Researcher: The target is a YbaB/EbfC DNA-binding family protein from Micromonosporaceae, possibly just one domain of it. The site spans helices, strands and loops, and is rich in charged residues.

Target: MRAFENQEEVLALIERVRARNQHDTARLESYLAEAGALTGEGFSEDGSVRAEVDEDGLVSRLDIPDSALRRGAHLAEMIMVAIREAQADRALRLTELGQGINGERTAERVRDAIPEHTRDRIAERRRGDGRG

Starting nanobody: QVQLVESGGGLVQAGGSLRLSCAASGATSSLYQITWFRQAPGKEREFVAAVRWSDGRTTYLPSVKGRFTISRDNAKNTVYLQMSSLKPEDTAVYYCGGRDRNGPSYGSLYQYWGQGTQVTVSS

In silico complex, binder last:
Amino acid sequence: MRAFENQEEVLALIERVRARNQHDTARLESYLAEAGALTGEGFSEDGSVRAEVDEDGLVSRLDIPDSALRRGAHLAEMIMVAIREAQADRALRLTELGQGINGERTAERVRDAIPEHTRDRIAERRRGDGRG
Amino acid sequence: QVQLVESGGGLVQAGGSLRLSCAASGATSSLYQITWFRQAPGKEREFVAAVRWSDGRTTYLPSVKGRFTISRDNAKNTVYLQMSSLKPEDTAVYYCGGRDRNGPSYGSLYQYWGQGTQVTVSS
């Protein structure tokens, strides 16, 4: 009697663990699919050059207005600033999506790897000017 | 403000097909992405597919890739989810969520949600 009751309790525990593992796997797969849809955008310091990075973190678009072409030697710097900001934007969105799945240490490491100035520009842009 | 309304759900036999619609109205110029989620009773909400509003780039949950197709019609401001080879496991309430390019830097990634549409796949 005792051995059979202990076996039934163990089997029930194993089934609960299996169900939890299936749930966690599905949750992770859903998170990874959603993360695969995340892109980022960034701007040069004056806001004129825009860059976009795709779901792999690679540059997928550059918007360079005619006025920026007149900057000459500074254009390359403007493009690189926009690209780095786009990459940082995507990285920050990934940490936001991963809350509750990724450890808090991972989120801190991502934030610490991004210059404070860049984080501030992204936060300001996301907040908008309050006018839509 | 953007409003999203889902439609097209219903009862269908396994192996069958349905097309869900997510109609967007209001201030849609800042929409960046429309995403389909689903939630079955007792389960957490699950990402299904997303389409980027500007260029139509798509992403899918692996278990639906090849069976589901997400698309958009800019003239109608509507996103579709074409579902084929439906299985009982696809039974859920399907929601569309909208991601705004200019949304606040805090809070959810999705600023707009529809009411959901029920999909039931019988064996």
């Amino acid at each position: 009697m005792r051995a059979f009751e202990n076996q039934e309790e163990v089997l029930a525990l194993i089934e609960r663990v299996r169900a939890r593992n299936q749930h966690d796997t599905a949750r992770l797969e859903s998170y990874l699919a959603e993360a695969g849809a995340l892109t980022g955008e960034g701007f040069s310091e004056d806001g004129s050059v825009r860059a976009e990075v795709d779901e792999d973190g690679l540059v997928s678009r550059l918007d360079i207005p005619d006025s920026a072409l007149r900057r000459g030697a500074h254009l390359a710097e403007m493009i690189m600033v926009a690209i780095r900001e786009a990459q940082a934007d995507r990285a920050l969105r990934l940490t936001e999506l991963g809350q509750g799945i990724n450890g808090e240490r991972t989120a801190e490491r991502v934030r610490d790897a991004i210059p404070e100035h860049t984080r501030d520009r992204i936060a300001e842009r996301r907040r908008g000017d309050g006018r839509g | 403000q953007v409003q999203l309304v889902e439609s097209g759900g219903g009862l269908v036999q396994a192996g069958g097909s349905l097309r869900l619609s997510c109609a967007a109205s209001g201030a849609t110029s800042s929409l960046y992405q429309i995403t389909w989620f689903r939630q079955a009773p007792g389960k957490e909400r699950e990402f299904v597919a997303a389409v980027r509003w500007s260029d139509g780039r798509t992403t899918y949950l692996p278990s639906v890739k090849g069976r589901f197709t997400i698309s958009r019609d800019n003239a109608k401001n509507t996103v579709y989810l074409q579902m084929s080879s439906l299985k009982p496991e696809d039974t859920a309430v399907y929601y569309c969520g909208g991601r705004d390019r200019n949304g606040p830097s805090y809070g959810s990634l999705y600023q707009y949600w529809g009411q959901g549409t029920q999909v039931t796949v019988s064996s």

Modeller: Nothing here is measured in a lab: the structures are computed, and each effect is judged by how a prediction model rates the interface. Numbering runs sequentially along each chain, without an antibody scheme. Mutations are always in the nanobody, and each mutant builds on, and is compared with, the best design so far.

Researcher: What do Asn102Leu and Ser105Tyr do in CDR3?

Modeller: The mutant is predicted to bind more weakly. Both original residues only graze the target near Arg126. With the larger replacements the model cannot place the nanobody reliably, so contacts offer no explanation.

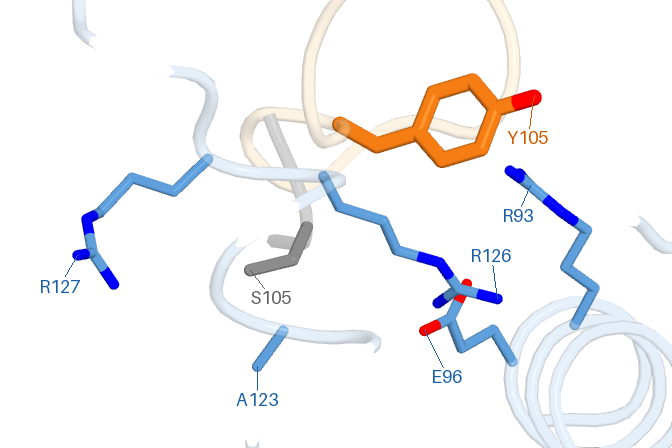
Ser105Tyr overlaid on the earlier pose, with the old side chain gray, the new one orange, and target residues including Glu96 and Arg126 blue. The close-ups each come from a single predicted structure, whose polar contacts are dashed; the text follows the consensus of the predictions, so the two can differ.

Researcher: What about Ala50Glu and Arg52Glu in CDR2, with Ser105His?

Modeller: The modelled interface deteriorates, and the pose becomes uncertain. Binder Arg52 starts in a salt bridge with target Glu52, so a glutamate might be repelled there, though the other mutations could also contribute.

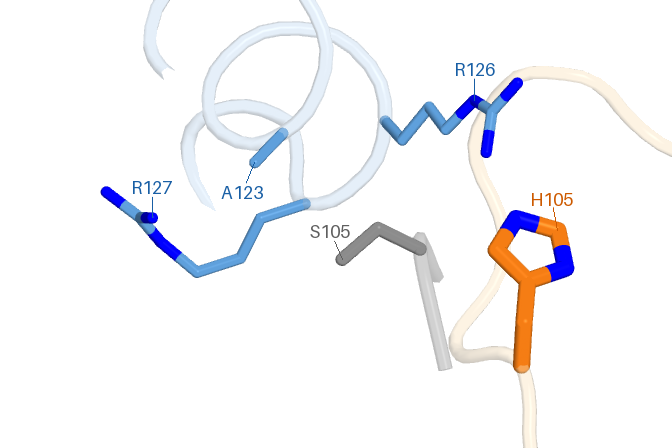
Ser105His overlaid on the earlier pose, near target Ala123, Arg126 and Arg127.

Researcher: And Gln33Lys in CDR1?

Modeller: It is predicted to impair binding. The glutamine only brushes target Ala37, and the mutant has no dependable pose. Perhaps a charge is unwelcome beside that small nonpolar residue.

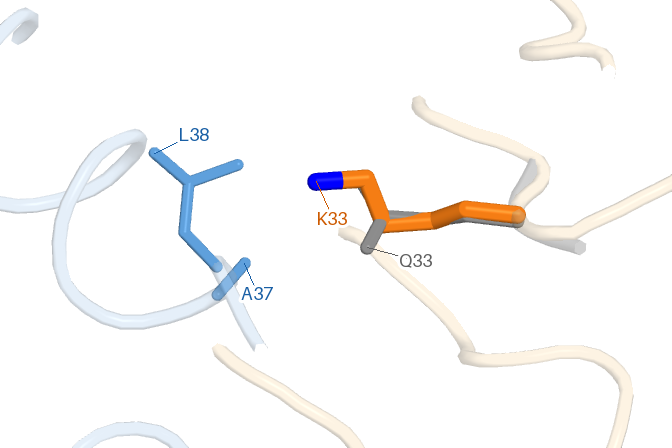
Gln33Lys overlaid on the earlier pose, beside target Ala37 and Leu38.

Researcher: How do Arg99Phe, Pro104Ile and Tyr110Lys fare in CDR3?

Modeller: They make a poorer predicted binder, with no clear placement. The mutant sheds the like-charge pairing of binder Arg99 with target Arg93, but also the tyrosine that packs against and hydrogen-bonds to target Glu34. That loss may outweigh any relief.

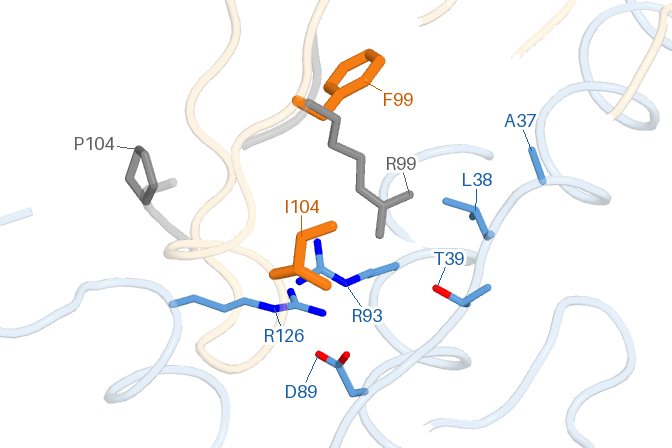
Arg99Phe and Pro104Ile overlaid on the earlier pose, with target Thr39, Arg93 and Arg126.

Researcher: Suppose we combine Tyr32Leu, Arg99Ser and Pro104Asn.

Modeller: Predicted binding weakens, and the pose is unresolved. Tyr32 in CDR1 hydrogen-bonds to target Thr39 and Glu52, which a leucine side chain cannot do. That is a plausible cost, though inseparable from the other changes.

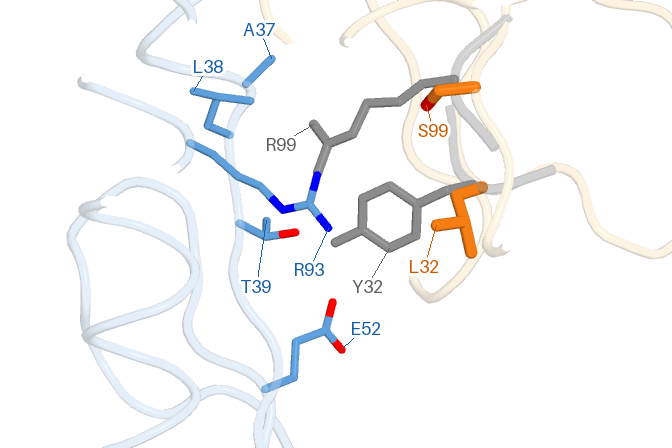
Tyr32Leu and Arg99Ser overlaid on the earlier pose, near target Thr39, Glu52 and Arg93.

Researcher: What happens with Arg99Asp, Arg101Lys and Ser105Asp?

Modeller: The modelled interface deteriorates. Aspartate could in principle attract target Arg93, while lysine might alter the salt bridge from binder Arg101 to target Glu41. Without a trustworthy pose, neither idea can be checked.

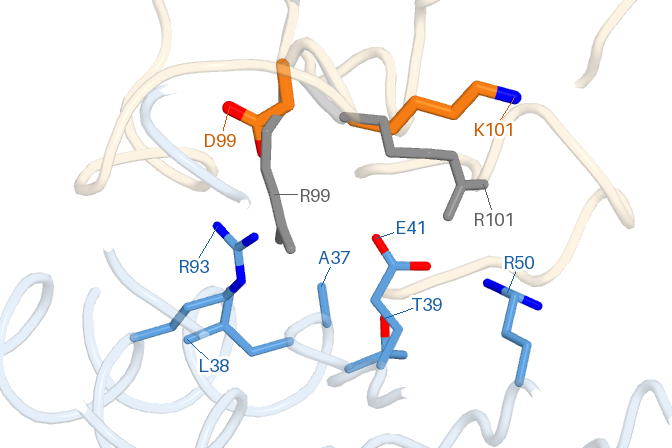
Arg99Asp and Arg101Lys overlaid on the earlier pose, near target Glu41, Arg50 and Arg93.

Researcher: And Arg99Lys alone?

Modeller: Predicted binding is essentially unchanged. Lysine preserves the positive charge that sits near target Arg93, although its own placement is uncertain. The starting nanobody remains the best design so far.

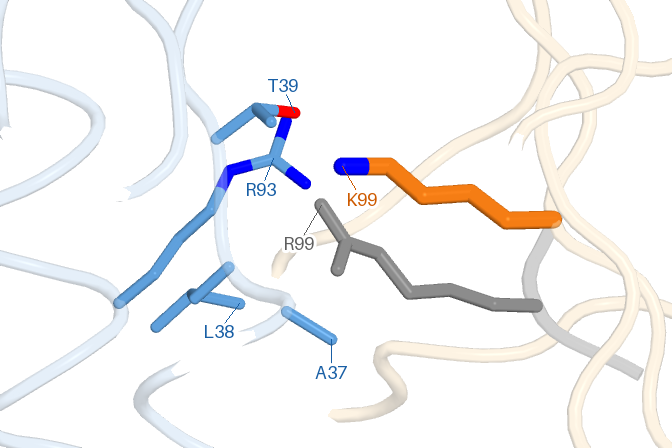
Arg99Lys with target Leu38, Thr39 and Arg93.

Researcher: What do Gly103Lys and Leu109Tyr do in CDR3?

Modeller: This mutant is predicted to bind more tightly, and both mutations carry forward. Leu109 rests against target Leu97; in a shifted pose, the tyrosine packs against target Leu38 and Arg93 and hydrogen-bonds to Thr39, including its backbone. A ring tipped with a hydroxyl can do both jobs, making it the likelier contributor, since Lys103 finds no lasting partner. The shift costs binder Tyr32 its hydrogen bonds and binder Arg52 its bridge to target Glu52, while binder Arg57 gains a bridge to target Asp56.

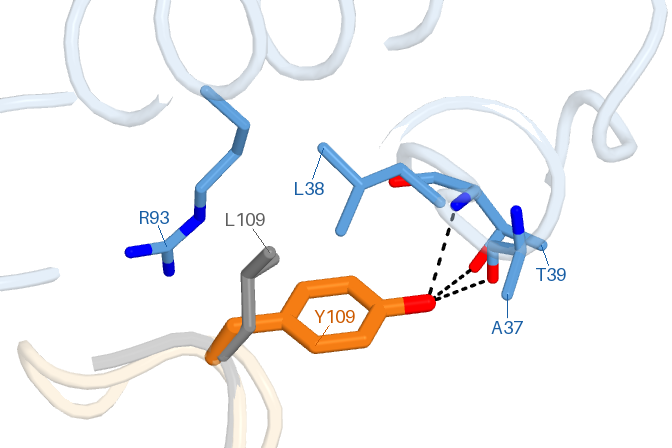
Leu109Tyr with target Leu38, Thr39 and Arg93, the old binder overlaid on the new pose.

Researcher: How about Arg57Lys in CDR2 with Pro104Arg?

Modeller: The modelled interface improves, so both are kept. Lys57 retains the packing and salt bridge with target Glu55 but lacks the bridge to Asp56. Binder residue 104 moves from target Glu41 to Gly130, and binder Arg99 gains a hydrogen bond to target Thr39. These exchanges do not clearly explain the gain.

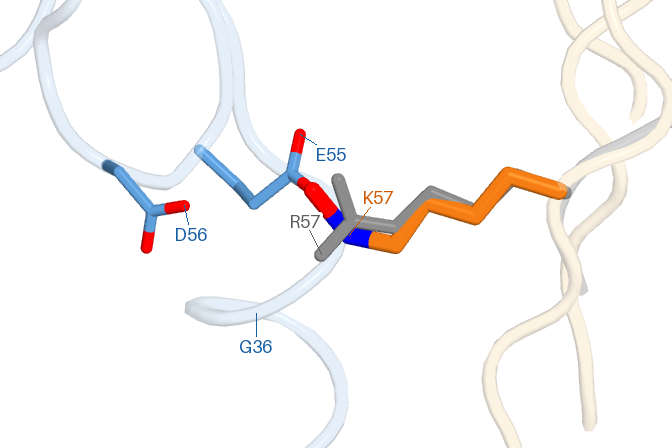
Arg57Lys beside target Glu55 and Asp56.

Researcher: What is the effect of Tyr110Arg?

Modeller: It is predicted to impair binding severely, leaving no reliable pose. The tyrosine now only skims target Glu34, so contacts hardly account for such a drop. Its ring may support CDR3 in a way that a flexible, charged chain cannot, which would also fit the earlier lysine mutant.

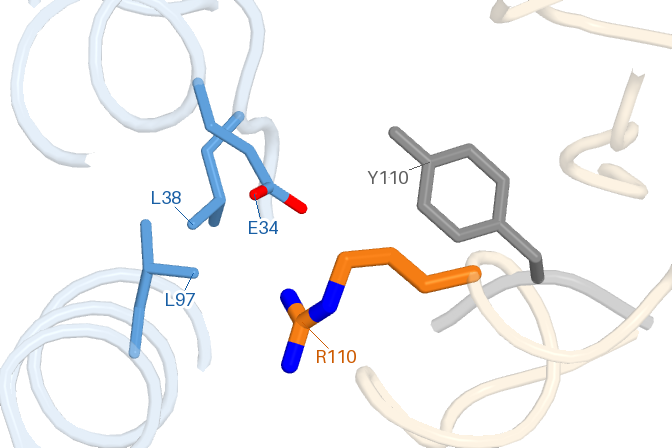
Tyr110Arg overlaid on the earlier pose, near target Glu34, Leu38 and Leu97.

Researcher: And Asn102Ile with Arg104Thr?

Modeller: That is a poorer predicted binder. Residue 102 has no steady partner either way. The threonine trades target Gly130 for packing on Glu41 and a hydrogen bond to Arg50, while binder Tyr32 and Arg101 lose packing on target Glu52 and Arg50, respectively. With gains and losses mixed, the cause is unclear.

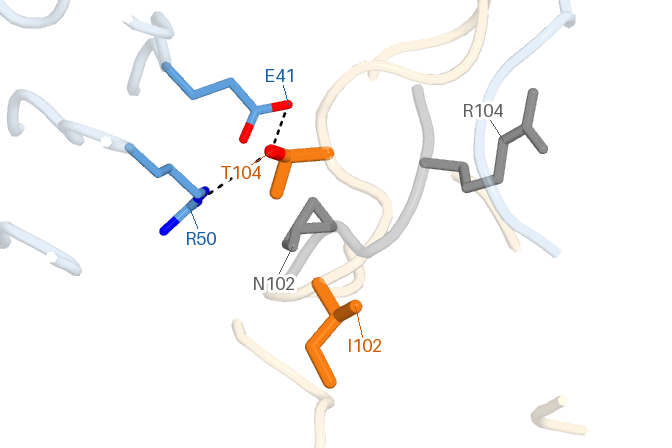
Arg104Thr and Asn102Ile with target Glu41 and Arg50, the old binder overlaid on the new pose.

Researcher: What does Arg52Asn do?

Modeller: It is predicted to improve binding and joins the best design so far. A salt bridge to target Glu55 becomes a hydrogen bond, and binder Lys57 loses its own bridge to that glutamate. A short, neutral polar side chain seems to fit this acidic loop better than a long charged one. However, binder Asp55 now lies near target Glu55, a like charge.

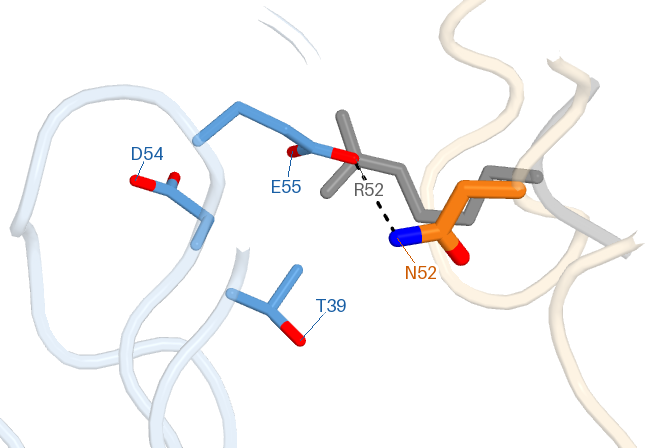
Arg52Asn near target Thr39, Asp54 and Glu55.

Researcher: What comes of Asp55Ser, Lys103Gly and Tyr106Pro?

Modeller: The mutant is predicted to bind more tightly, and all three are retained. Binder Asp55 faces the like charges of target Asp54 and Glu55; serine hydrogen-bonds to Glu55 instead, plausibly turning repulsion into attraction. Binder Ser54 also gains a hydrogen bond to target Glu52. In CDR3, residue 106 gives up contacts with target Arg126, Gly128 and Asp129 for a backbone hydrogen bond to Arg93, and residue 103 returns to glycine. No single mutation can be given the credit.

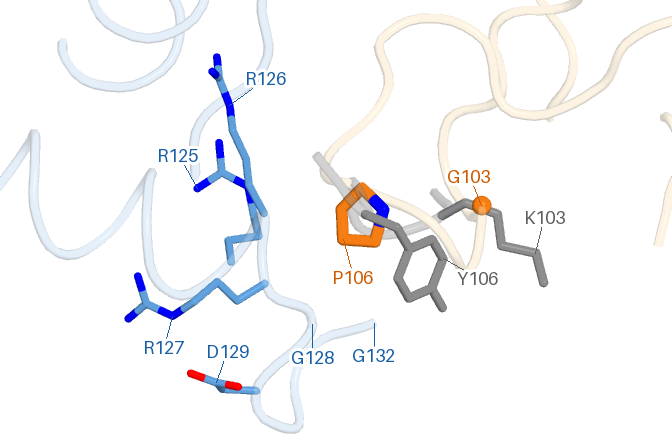
Tyr106Pro and Lys103Gly near target Arg126, Gly128 and Asp129.

Researcher: And Lys57Asp?

Modeller: The modelled interface deteriorates. By now the lysine forms salt bridges with target Asp54 and Asp56, whereas aspartate puts a negative charge beside target Glu55 and Asp56. Repulsion from the acidic loop is the natural reading.

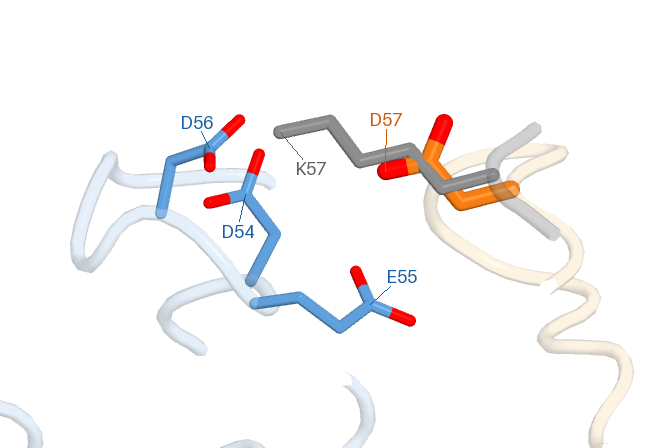
Lys57Asp facing target Asp54, Glu55 and Asp56.

Researcher: How do Asn52Arg and Ser108Leu fare?

Modeller: They give a much poorer predicted binder. Arginine restores the salt bridge to target Glu55, but binder Ser54 and Ser55 lose their hydrogen bonds, and binder Lys57 swaps its bridge to target Asp56 for one to Glu55. Residue 108 only brushes target Arg93 in either form. Given the earlier result for asparagine alone, I suspect the bulky arginine disturbs its neighbours.

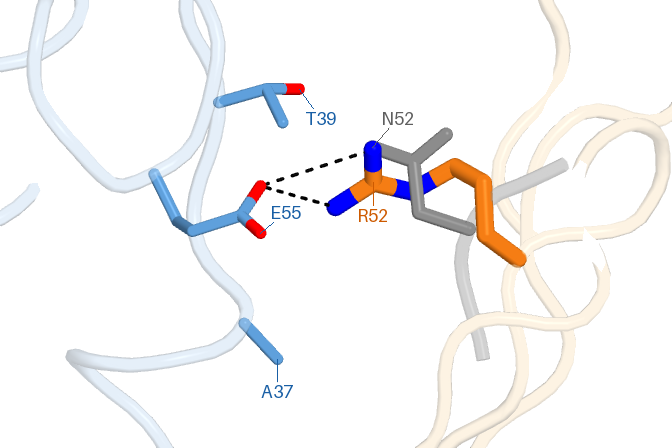
Asn52Arg near target Ala37, Thr39 and Glu55.

Researcher: What about Pro106Asn?

Modeller: Predicted binding stays about level, and proline is kept. The backbone hydrogen bond to target Arg93 gives way to a glancing contact with Arg126, suggesting that neither that bond nor proline itself is essential.

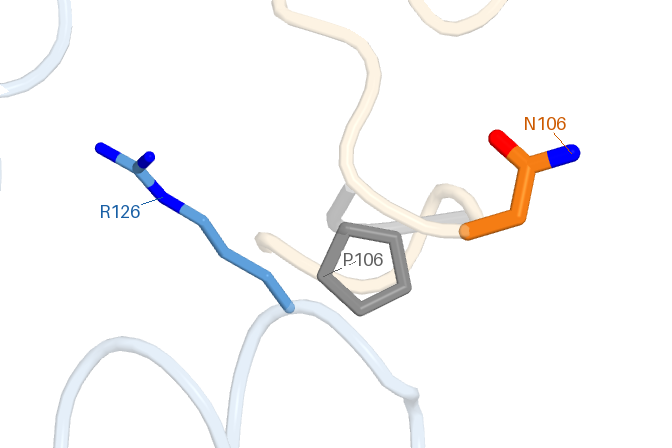
Pro106Asn near target Arg126, the old binder overlaid on the new pose.

Researcher: And Lys57Arg, Pro106Tyr and Tyr109Leu together?

Modeller: These reversions are predicted to impair binding. Leucine still packs against target Leu38 and Arg93 but loses the hydrogen bonds to Thr39. Arg57 bridges to target Asp56 but not Asp54, and Tyr106 leans on target Arg126. The lost polar contacts may matter, though the effects cannot be separated.

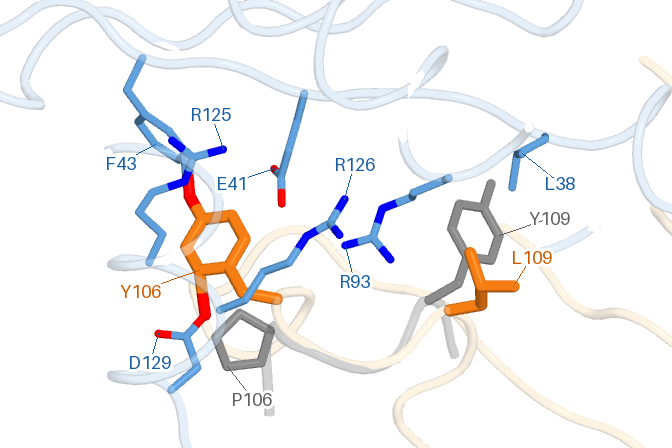
Pro106Tyr and Tyr109Leu with target Leu38, Arg93 and Arg126.

Researcher: What do Asn52Ile and Lys57Leu do?

Modeller: The mutant is predicted to bind far more weakly, with no credible pose. Hydrophobic side chains can supply neither the hydrogen bond to target Glu55 nor the salt bridges to Asp54 and Asp56, probably leaving that loop without suitable partners.

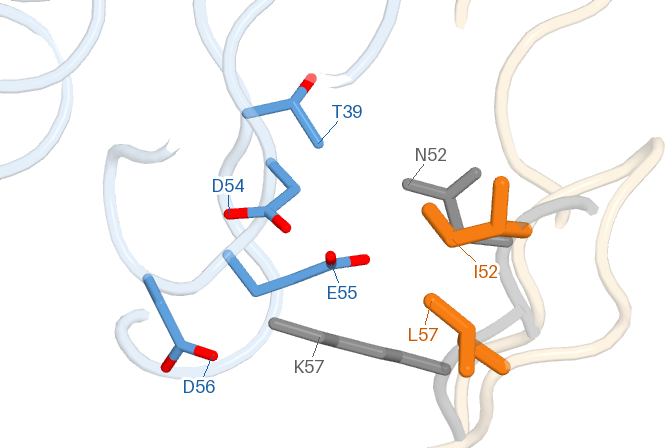
Lys57Leu and Asn52Ile overlaid on the earlier pose, beside target Asp54, Glu55 and Asp56.

Researcher: Which design is best overall?

Modeller: The one carrying Arg52Asn, Asp55Ser, Arg57Lys, Pro104Arg, Tyr106Pro and Leu109Tyr. It is a far better predicted binder than the starting nanobody, and its modelled interface is confident.

Final nanobody: QVQLVESGGGLVQAGGSLRLSCAASGATSSLYQITWFRQAPGKEREFVAAVNWSSGKTTYLPSVKGRFTISRDNAKNTVYLQMSSLKPEDTAVYYCGGRDRNGRSPGSYYQYWGQGTQVTVSS

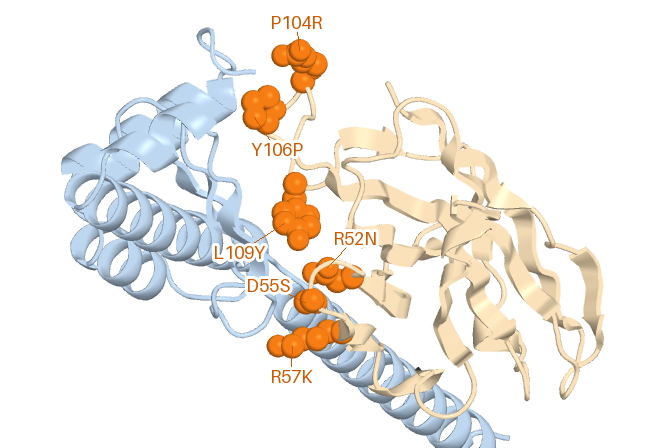
The final complex, with the target pale blue, the binder pale orange, and side chains that differ from the start as orange spheres.

Researcher: So what does this target want from a binder?

Modeller: Against the target's acidic loop, Asp54 to Asp56, the predictions favor small neutral hydrogen-bonding side chains at binder positions 52 and 55, with lysine at 57. They disfavor negative charge there, arginine at 52, and hydrophobic residues at 52 and 57 together.

Around target Leu38, Thr39 and Arg93, they favor tyrosine at binder position 109 for combined packing and hydrogen bonding, though it never changes alone. They also favor keeping binder Tyr32 and Gln33, which hydrogen-bond to target Thr39 and the Ala37 backbone, and Tyr110. Lysine at 33 and arginine at 110 are best avoided, while 106 accepts proline or asparagine.

The binder's framework completes the modelled interface, with Phe37, Phe47 and Leu61 packing along the target helix from Glu29 to Ala37, and Glu44 pairing with target Arg27; none of these is varied. Overall, the predictions favor well-fitted polar side chains and aromatic packing over simply adding salt bridges.